A tyrosine on one of the target's helices lay in the midst of the binding site, with a tryptophan nearby and charged side chains around them. The target was a phospholipase C/D domain-containing protein from Clostridia, possibly a single domain of it, and the binder was a 67-residue minibinder.

Target sequence: MPGYVIHLAIAEKYLEKNKKENYDEFIDGVIYPDETDNKYKTHYWNEMRSVNLSNFFKENKLDTSFNRGYFLHLLTDYLFYNKYIEYWSTDIYTDYDLLNPYLLKKYHVKLPSKIKKYVHVAEQGKSLKILSKEVVDKFIEDLSNLDLEHIKEEIMKAPKEWTKVRPLKEP

Starting binder: GELTDAQREALANEFVRRAAEAAGVEPTPEQRRKVEQFYFDHLGGGTSDLSYLTPREQRQLARVFAQ

Folding the sequences together gives this model.
């Protein structure tokens, strides 16, 4: 799953384009699903970390900045796995740490104090193995441009299509 | 029920201890953080029992200790 910095970079870029949002409420929504000890519940996960996006809408509406930020987080998790990466290994955790300084600077990410302790920087001499700056920058750009109401409509038209888990290759 | 911060930390520490024991190594601080991140990503922070991991997840967990 993408770490806090990728989620927040998407949120910052989305907020630049969506001035109607309450900044603090939206950011609180974006980080909320990972702040809990029960990620199956907050992410509406199926068996293998794949969010069931239609189940989110059984309990929630897109009527607050908090809920729109929350939904953007779940979309980010879903699309990252199913559309943007082809390989997965635990090397990805080092990739997140390697990308953090770059993303923090490029996207002007403001870290809420309560999650700063989960953000790390990789040791010198490490290199990216799963992710690239190019793939992650495209992912951030694409997600920051999403029309959340339109995506909700697409999910509700075909809810089972939005629960599929793409099998990822091992490197 | 929502766990306290102390309860979450205790479960995460126990998962790390069990994972390290299964791998036969003493983890570095960076390996501990990666195992903790793996734990929350795959078990949601609710159990320290390694038997809840799939065979693929167990191989990926073991890969953390080979780095």
């Amino acid at each position: 799953m993408p770490g806090y910095v990728i989620h927040l970079a998407i949120a910052e870029k989305y907020l630049e384009k969506n001035k109607k949002e309450n900044y603090d409420e939206f950011i609180d929504g974006v980080i909320y699903p990972d702040e809990t000890d029960n990620k199956y519940k907050t992410h509406y996960w199926n068996e293998m970390r794949s969010v069931n996006l239609s189940n989110f809408f059984k309990e929630n509406k897109l009527d607050t900045s908090f809920n729109r930020g929350y939904f953007l987080h779940l979309l980010t998790d879903y699309l990252f796995y199913n559309k943007y990466i082809e390989y997965w290994s635990t090397d990805i955790y080092t990739d997140y740490d390697l990308l953090n300084p770059y993303l923090l600077k490029k996207y002007h990410v403001k870290l809420p104090s309560k999650i700063k302790k989960y953000v790390h920087v990789a040791e010198q001499g490490k290199s990216l193995k799963i992710l690239s700056k190019e793939v992650v920058d495209k992912f951030i750009e694409d997600l920051s441009n999403l029309d959340l109401e339109h995506i909700k409509e697409e999910i509700m038209k075909a809810p089972k299509e939005w629960t599929k888990v793409r099998p990822l290759k091992e490197p | 029920g929502e766990l306290t911060d102390a309860q979450r930390e205790a479960l995460a520490n126990e998962f790390v201890r069990r994972a390290a024991e299964a791998a036969g190594v003493e983890p570095t601080p960076e390996q501990r953080r990666k195992v903790e991140q793996f734990y929350f990503d795959h078990l949601g922070g609710g159990t320290s029992d390694l038997s809840y991991l799939t065979p693929r997840e167990q191989r990926q967990l073991a890969r953390v200790f080979a780095q």

That tyrosine was the target's Y93, and the tryptophan W88. The binder's second helix lay across them, its third ran past the target's T90, D91 and E170, and its first reached the target's D37. All structures and binding effects here came from computation, not measurement. Each step made several swaps in the binder and was compared with the baseline, the best design up to that point.

## Step 1: positions 44, 60 and 63

The first step examined G44W, Q60V and R63N, and the prediction was a large loss of binding. Binder G44 had grazed the target's D37–Y40 stretch, Q60 had hydrogen-bonded to the backbone of target T90, and R63 had formed a salt bridge with target D91. The variant could not be placed reliably. Tryptophan may have crowded the loop, and valine has no side-chain group for hydrogen bonding. The starting design remained the baseline.

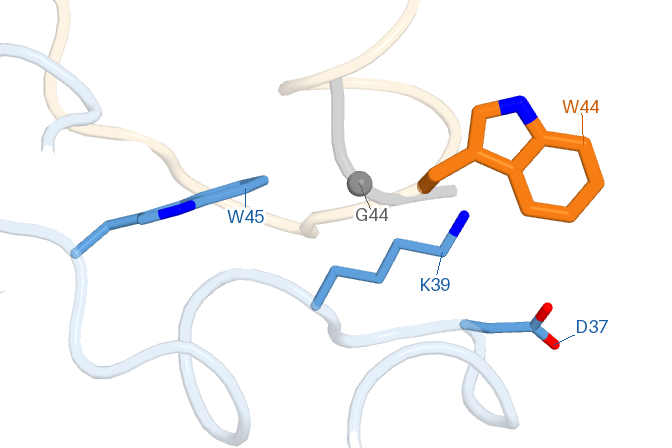
G44W near target D37, K39 and W45, with the old side chain gray, the new one orange and target residues blue. Each close-up shows one of several predicted models, with close polar atoms joined by dashes; the text counts only contacts that most of the models share.

## Step 2: positions 37 and 42

For this binder, Q37T with H42L was predicted to hinder binding severely. Binder Q37 had rested against target Y93, and H42 against target W88. With no dependable model of the new complex, the cause stayed uncertain, though threonine has less reach than glutamine and leucine lacks histidine's flat, polar ring. Neither swap was kept.

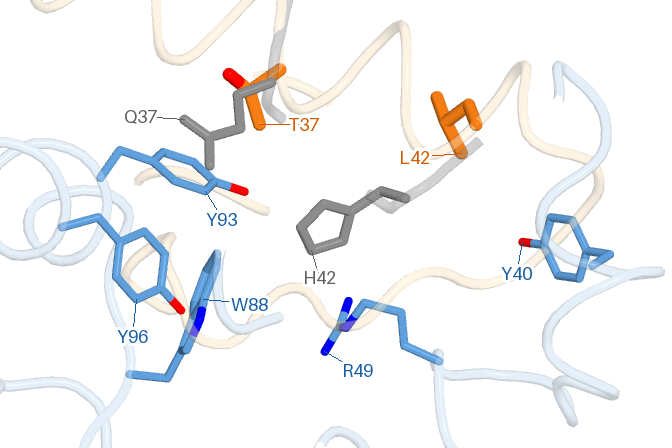
H42L and Q37T, laid onto the earlier pose, near target R49, W88, Y93 and Y96.

## Step 3: positions 34, 40 and 63

Predicted binding after K34F, F40P and R63M was far weaker. Binder K34 had lain along target Y93 and hydrogen-bonded to T94, while F40 had only brushed target K39 and W45. No trustworthy arrangement emerged. Phenylalanine could not supply that hydrogen bond, methionine could not replace R63's salt bridge, and proline may have disrupted the second helix. The baseline stood.

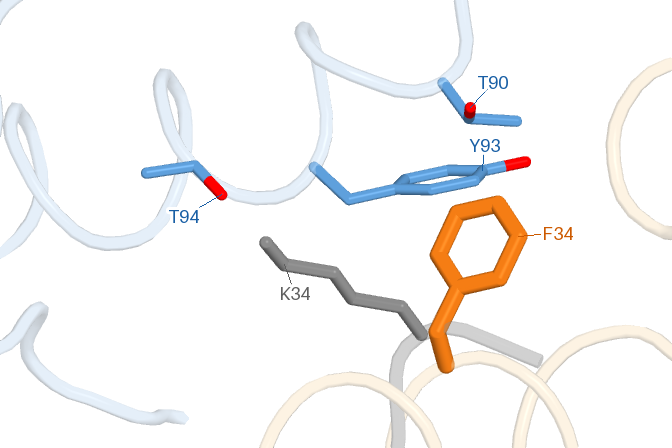
K34F, laid onto the earlier pose, beside target T90, Y93 and T94.

## Step 4: positions 2 and 38

Next came E2N and F38M, which were predicted to reduce binding. Binder F38 had nestled among target W88, T90 and Y93, whereas methionine retained only Y93. Binder N2 hardly reached the target, and K34 left target Y93 and paired with D91. Losing the broad aromatic face may have mattered, but it was not tested alone. Both swaps were dropped.

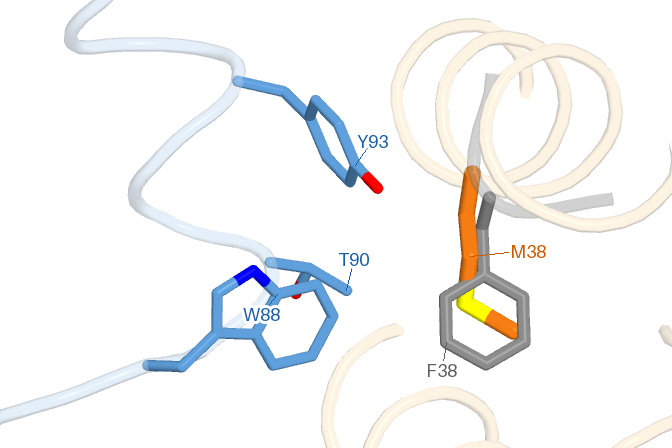
F38M among target W88, T90 and Y93.

## Step 5: positions 2, 38 and 54

E2K, F38L and T54N were together predicted to be roughly neutral for binding. Like methionine, leucine at 38 kept only target Y93, so the lost W88 and T90 contacts could not by themselves explain the previous step. Binder K2 and N54 merely skimmed the target. New salt bridges, from binder D5 to target K117 and binder K34 to target D91, appeared in both variants and did not distinguish them either. The baseline was unchanged.

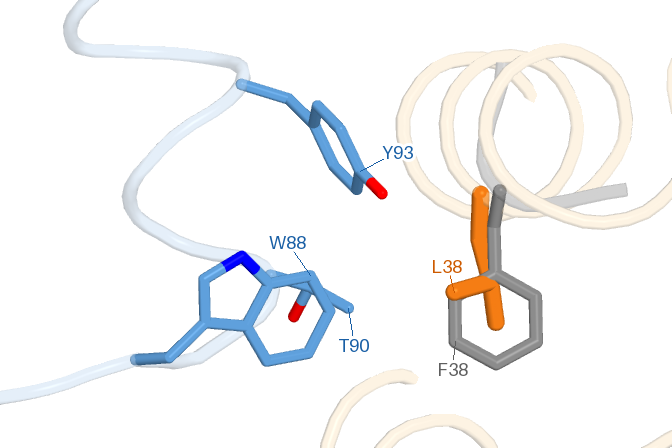
F38L beside target W88, T90 and Y93.

## Step 6: positions 41 and 45

Binding after D41N and G45N was computed to be weaker. Binder D41 had touched target M1, formed a salt bridge with K39 and hydrogen-bonded to Y93; G45 had sat lightly by target D37. Asparagine preserves aspartate's size but removes its charge, a plausible cost next to a lysine. The variant's position was uncertain, however, and the loop swap could have contributed. It was set aside.

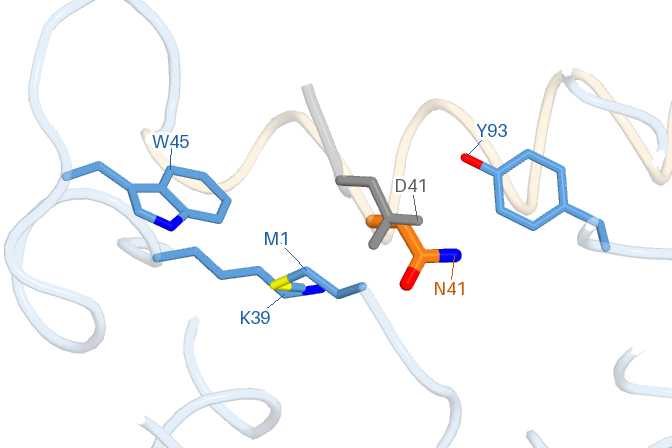
D41N near target M1, K39, W45 and Y93.

## Step 7: positions 3 and 43

When L3Y and L43V were tried, the prediction was sharply reduced binding. Binder L3 had made no lasting target contact, and L43 had only grazed target Y40, so the contacts did not explain why no reliable complex emerged. Valine suits helices less well than leucine and may have disturbed the binder itself. Both leucines stayed.

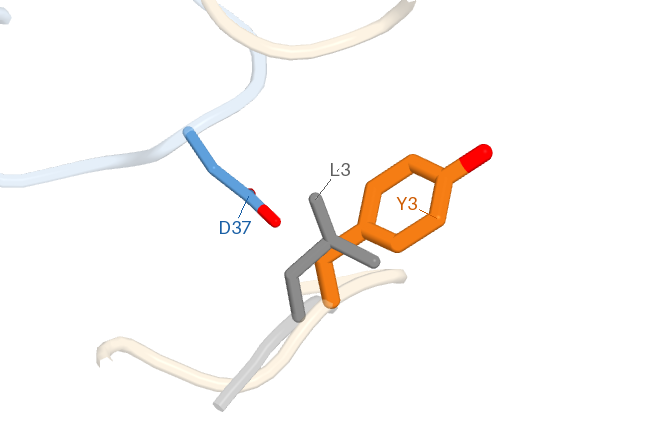
L3Y, laid onto the earlier pose, near target D37.

## Step 8: positions 44, 45 and 64

In this binder, G44R, G45P and V64Y were expected to hinder binding greatly. The two glycines had skirted the target near its D37, and binder V64 had leaned on target T90. The model could not settle on a placement. Glycine allows close approach and unusual backbone angles, which arginine and proline may have prevented; tyrosine also demands more room than valine. Nothing was carried forward.

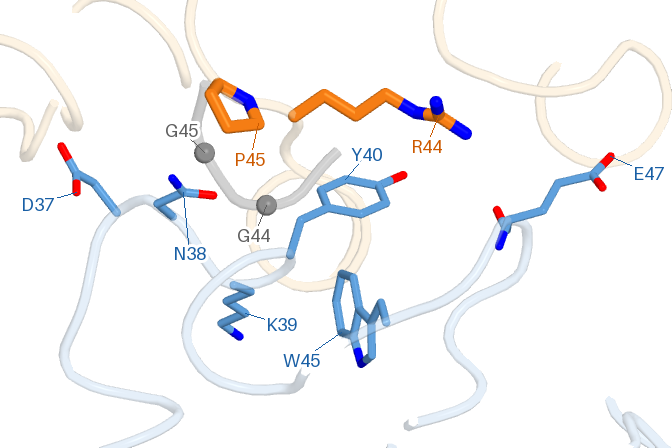
G44R and G45P, laid onto the earlier pose, near target D37, N38, K39, Y40 and W45.

## Step 9: positions 8 and 37

Modelled binding after R8P and Q37N was weaker. The binder shifted on the target: P8 met target Y93, where R8 had touched target D37, while binder N37 and F38 both lost their packing against Y93. Proline in the first helix, or the shorter amide at 37, may have unsettled the fit. The starting design was retained.

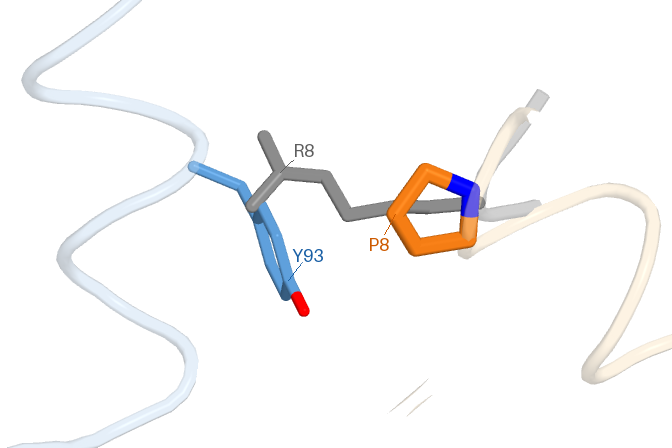
R8P beside target Y93, with the old binder laid onto the new pose.

## Step 10: positions 33 and 37

This step examined R33Y and Q37R, and the prediction was a large gain in binding. Binder R33's salt bridge with target D97 gave way to a hydrogen bond from Y33. Binder R37 kept the packing on target Y93 and took over the salt bridge to D97, and nearby K34 gained contacts with target T90 and D91. Engaging the aspartate from neighboring helical turns may have helped, though neither swap could be credited alone. The pair entered the baseline.

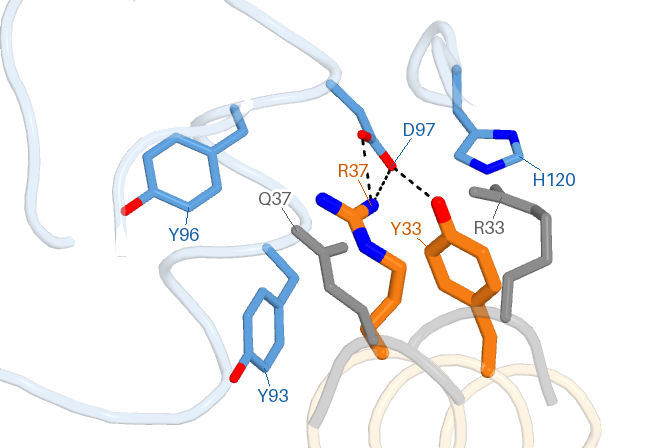
Q37R and R33Y near target Y93, Y96, D97 and H120.

## Step 11: positions 33, 44 and 45

For the new baseline, Y33R, G44S and G45L were predicted to hinder binding severely. The restored arginine only brushed target H120 and did not replace Y33's hydrogen bond to target D97. Binder S44 grazed target Y40, and L45 found no stable partner. The result fitted a useful role for the tyrosine, but equally a need for the glycines. All three swaps were discarded.

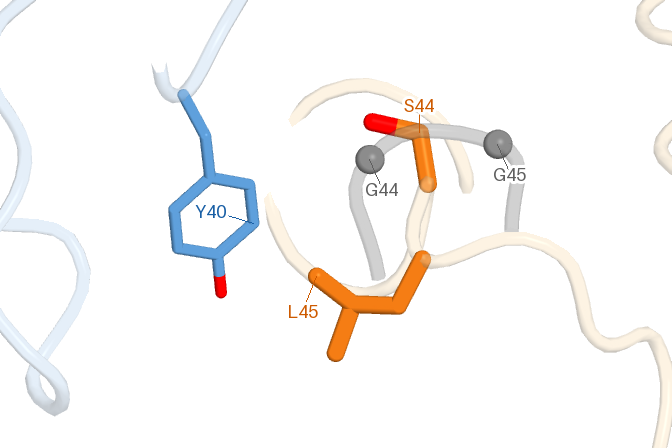
G44S and G45L near target Y40, with the old binder laid onto the new pose.

## Step 12: positions 8, 37 and 63

Predicted binding after R8F, R37E and R63H was stronger. Binder F8 packed against target D37 and N38, replacing R8's salt bridge to D37. Binder H63 hydrogen-bonded to target D91, whereas R63 in this baseline had paired with target E170. Binder E37 still lay on target Y93 but gave up the salt bridge to D97, against which binder Y33 now packed.

Those salt bridges were therefore dispensable in this combination. Exposed ion pairs compete with water, and closer packing may have outweighed them, although the individual contributions stayed unknown. This variant became the baseline.

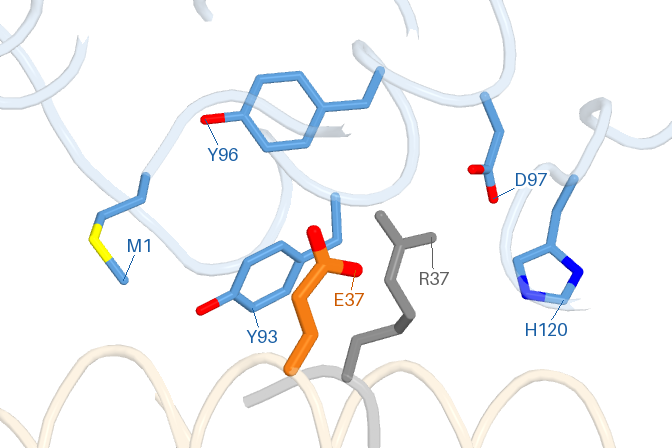
R37E near target M1, Y93, Y96, D97 and H120.

## Step 13: positions 34 and 41

K34R and D41Q were tried next, with a steep predicted fall in binding. Binder K34 had contacted target Y93 and T94, and D41 had hydrogen-bonded to target Y93 and the backbone of M1. No convincing complex was found. Arginine kept the charge but enlarged the tip, while glutamine added length and lost the charge; either may have spoiled the geometry around Y93. The baseline held.

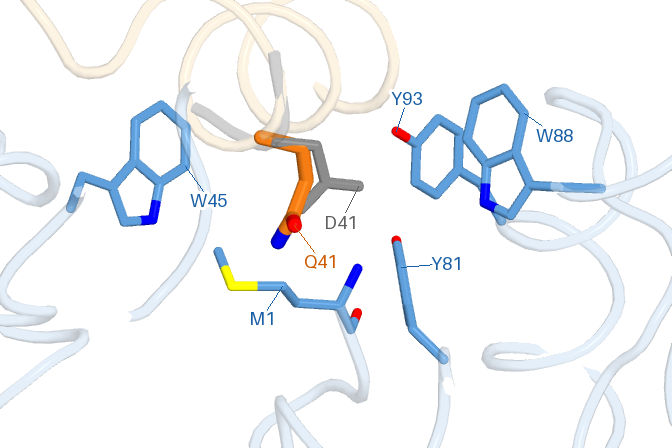
D41Q, laid onto the earlier pose, near target M1, Y81, W88 and Y93.

## Step 14: positions 33 and 40

Here Y33Q with F40Y was expected to hinder binding greatly. Binder Y33 had hydrogen-bonded to target D97 and packed against it and H120, and binder F40 had covered target D37 and K39. The variant had no reliable placement. Glutamine can hydrogen-bond but lacks a ring's packing surface, and the added hydroxyl at 40 may have fitted poorly. Neither was adopted.

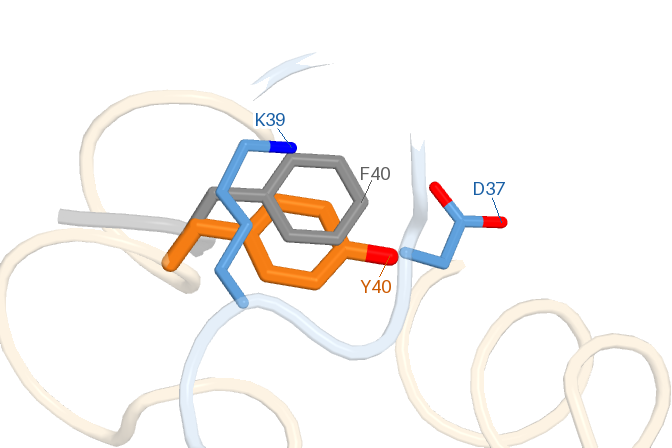
F40Y beside target D37 and K39.

## Step 15: positions 35, 43 and 52

Binding after V35S, L43I and Y52F was computed to be much weaker. Binder V35 had no persistent target contact, and L43 and Y52 had only light ones, around target R49. These contacts offered little explanation for the lack of a dependable complex; the binder's own packing may have suffered. The baseline was kept.

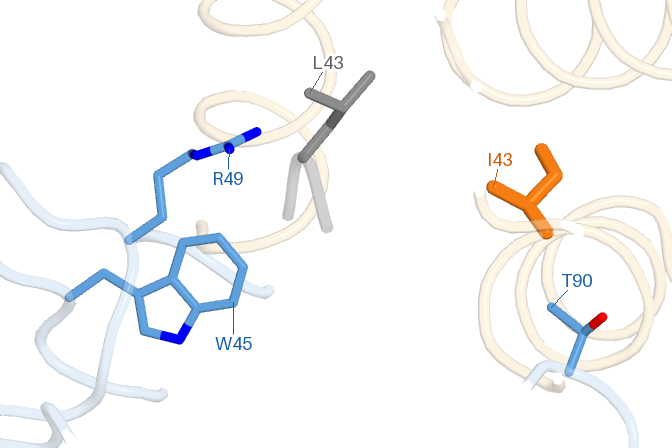
L43I, laid onto the earlier pose, near target W45, R49 and T90.

## Step 16: positions 8, 34 and 57

The prediction for F8L, K34R and E57H was a large reduction in binding. Leucine removed the ring lying on target D37 and N38, and histidine removed the acid paired with target R49. The binder could not be positioned with confidence. Both variants containing K34R had now fared badly, casting suspicion on it without isolating it. The swaps were dropped.

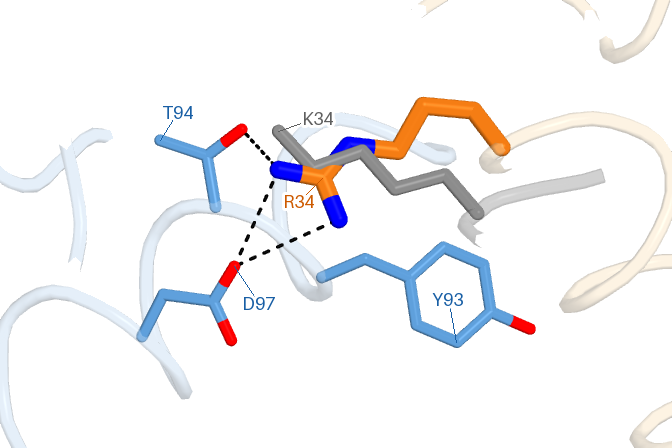
K34R near target Y93, T94 and D97.

## Step 17: positions 41, 43 and 60

For this binder, D41Y, L43W and Q60H were predicted to hinder binding heavily. Rings replaced binder D41, held between target M1 and Y93; L43, at the fringe of target W45 and R49; and Q60, fitted against target W88, S89 and T90. No secure placement resulted, perhaps because the added bulk kept the helices from approaching. The baseline stood.

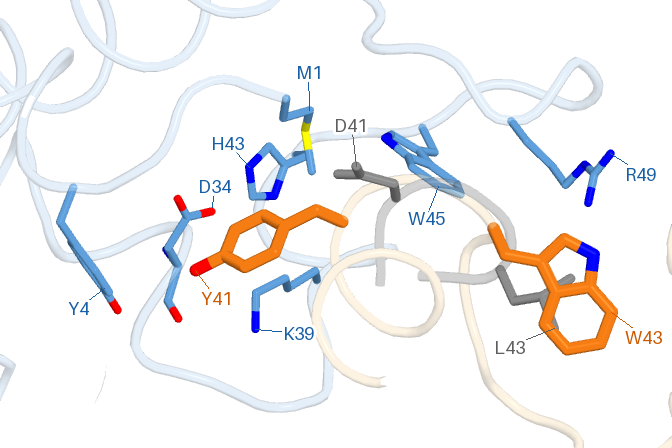
D41Y and L43W, laid onto the earlier pose, near target M1, K39, W45 and R49.

## Step 18: positions 5, 40 and 44

Modelled binding after D5E, F40D and G44S was far weaker. Binder position 5 stayed clear of the target, and D40 traded phenylalanine's packing for a salt bridge with target K39. Binder G44 had formed backbone-to-backbone hydrogen bonds with target K39 and Y40; S44 instead bonded to the backbone of target D37 and K39. The binder shifted, and its K34 and F38 lost contacts with target Y93. The new polar contacts apparently did not repay that disturbance, and the variant was set aside.

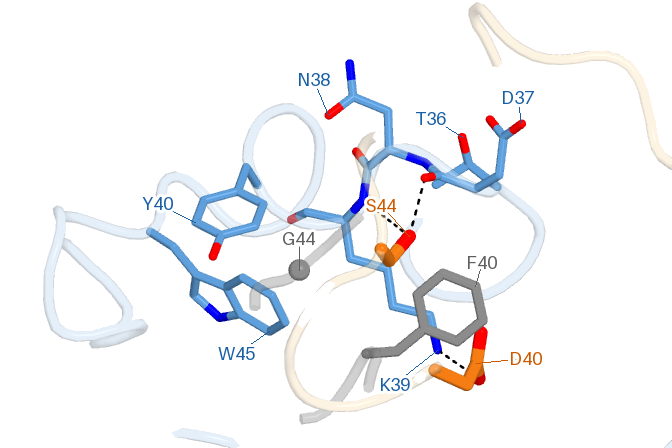
G44S and F40D near target D37, N38, K39 and Y40.

## Step 19: positions 56 and 60

R56Y and Q60L were examined together, and predicted binding fell sharply. Binder R56 had paired with target E170 and hydrogen-bonded to the backbone of target W88 and L168, while Q60 had bonded to the backbone of target T90. No reliable complex was obtained. Tyrosine lacks the charge and leucine the amide, so the third helix may have lost its polar anchors. Neither swap was kept.

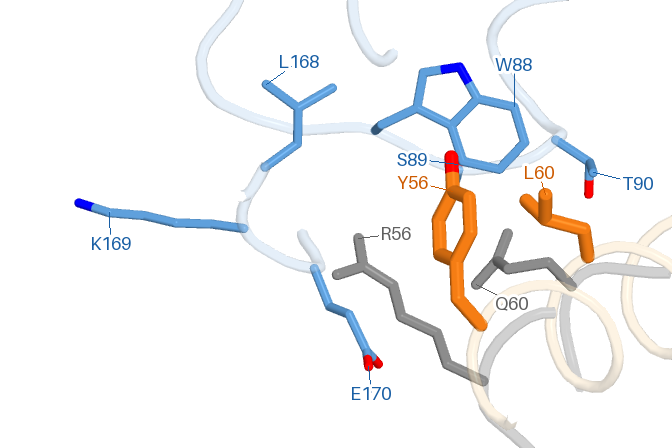
R56Y and Q60L, laid onto the earlier pose, near target W88, S89, T90, L168 and E170.

## The resulting design

The best design overall came from step 12 and differed from the start by R8F, R33Y, Q37E and R63H. It was predicted to bind far better than the starting binder, with a confidently modelled interface.

Final binder: GELTDAQFEALANEFVRRAAEAAGVEPTPEQRYKVEEFYFDHLGGGTSDLSYLTPREQRQLAHVFAQ

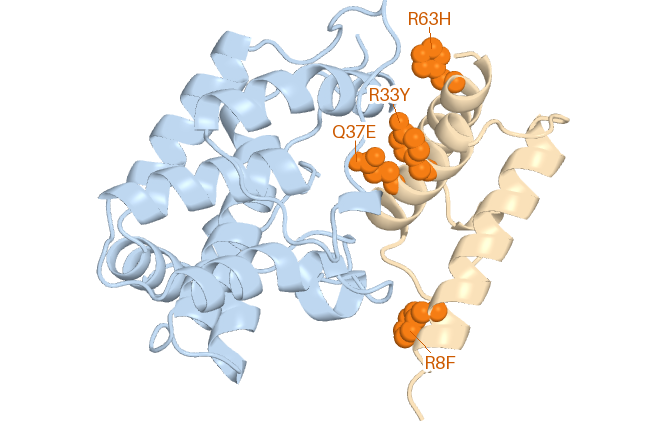
The whole final complex, with the target pale blue, the binder pale orange and the side chains that differ from the start as orange spheres.

The predictions favored a binder built around target Y93, with lysine at binder position 34, a side chain long enough to pack at 37, a hydrophobic residue at 38 and aspartate at 41. Position 37 accepted either charge, and 38 tolerated leucine in one combination. Around this center, the favored design placed tyrosine at 33 against target D97, phenylalanines at 8 and 40 along the target's D37–K39 loop, and histidine at 42 on target W88. Its third helix offered polar partners: R56 and R59 for target E170, E57 for target R49, Q60 for the target T90 backbone and H63 for target D91.

The predictions went against variants that introduced proline, replaced the glycines at 44 and 45, or altered binder K34, D41, L43 or Q60. Because swaps always came in groups, these were tendencies rather than single-residue rules. Overall, the models favored close packing and well-placed hydrogen bonds over simply adding salt bridges.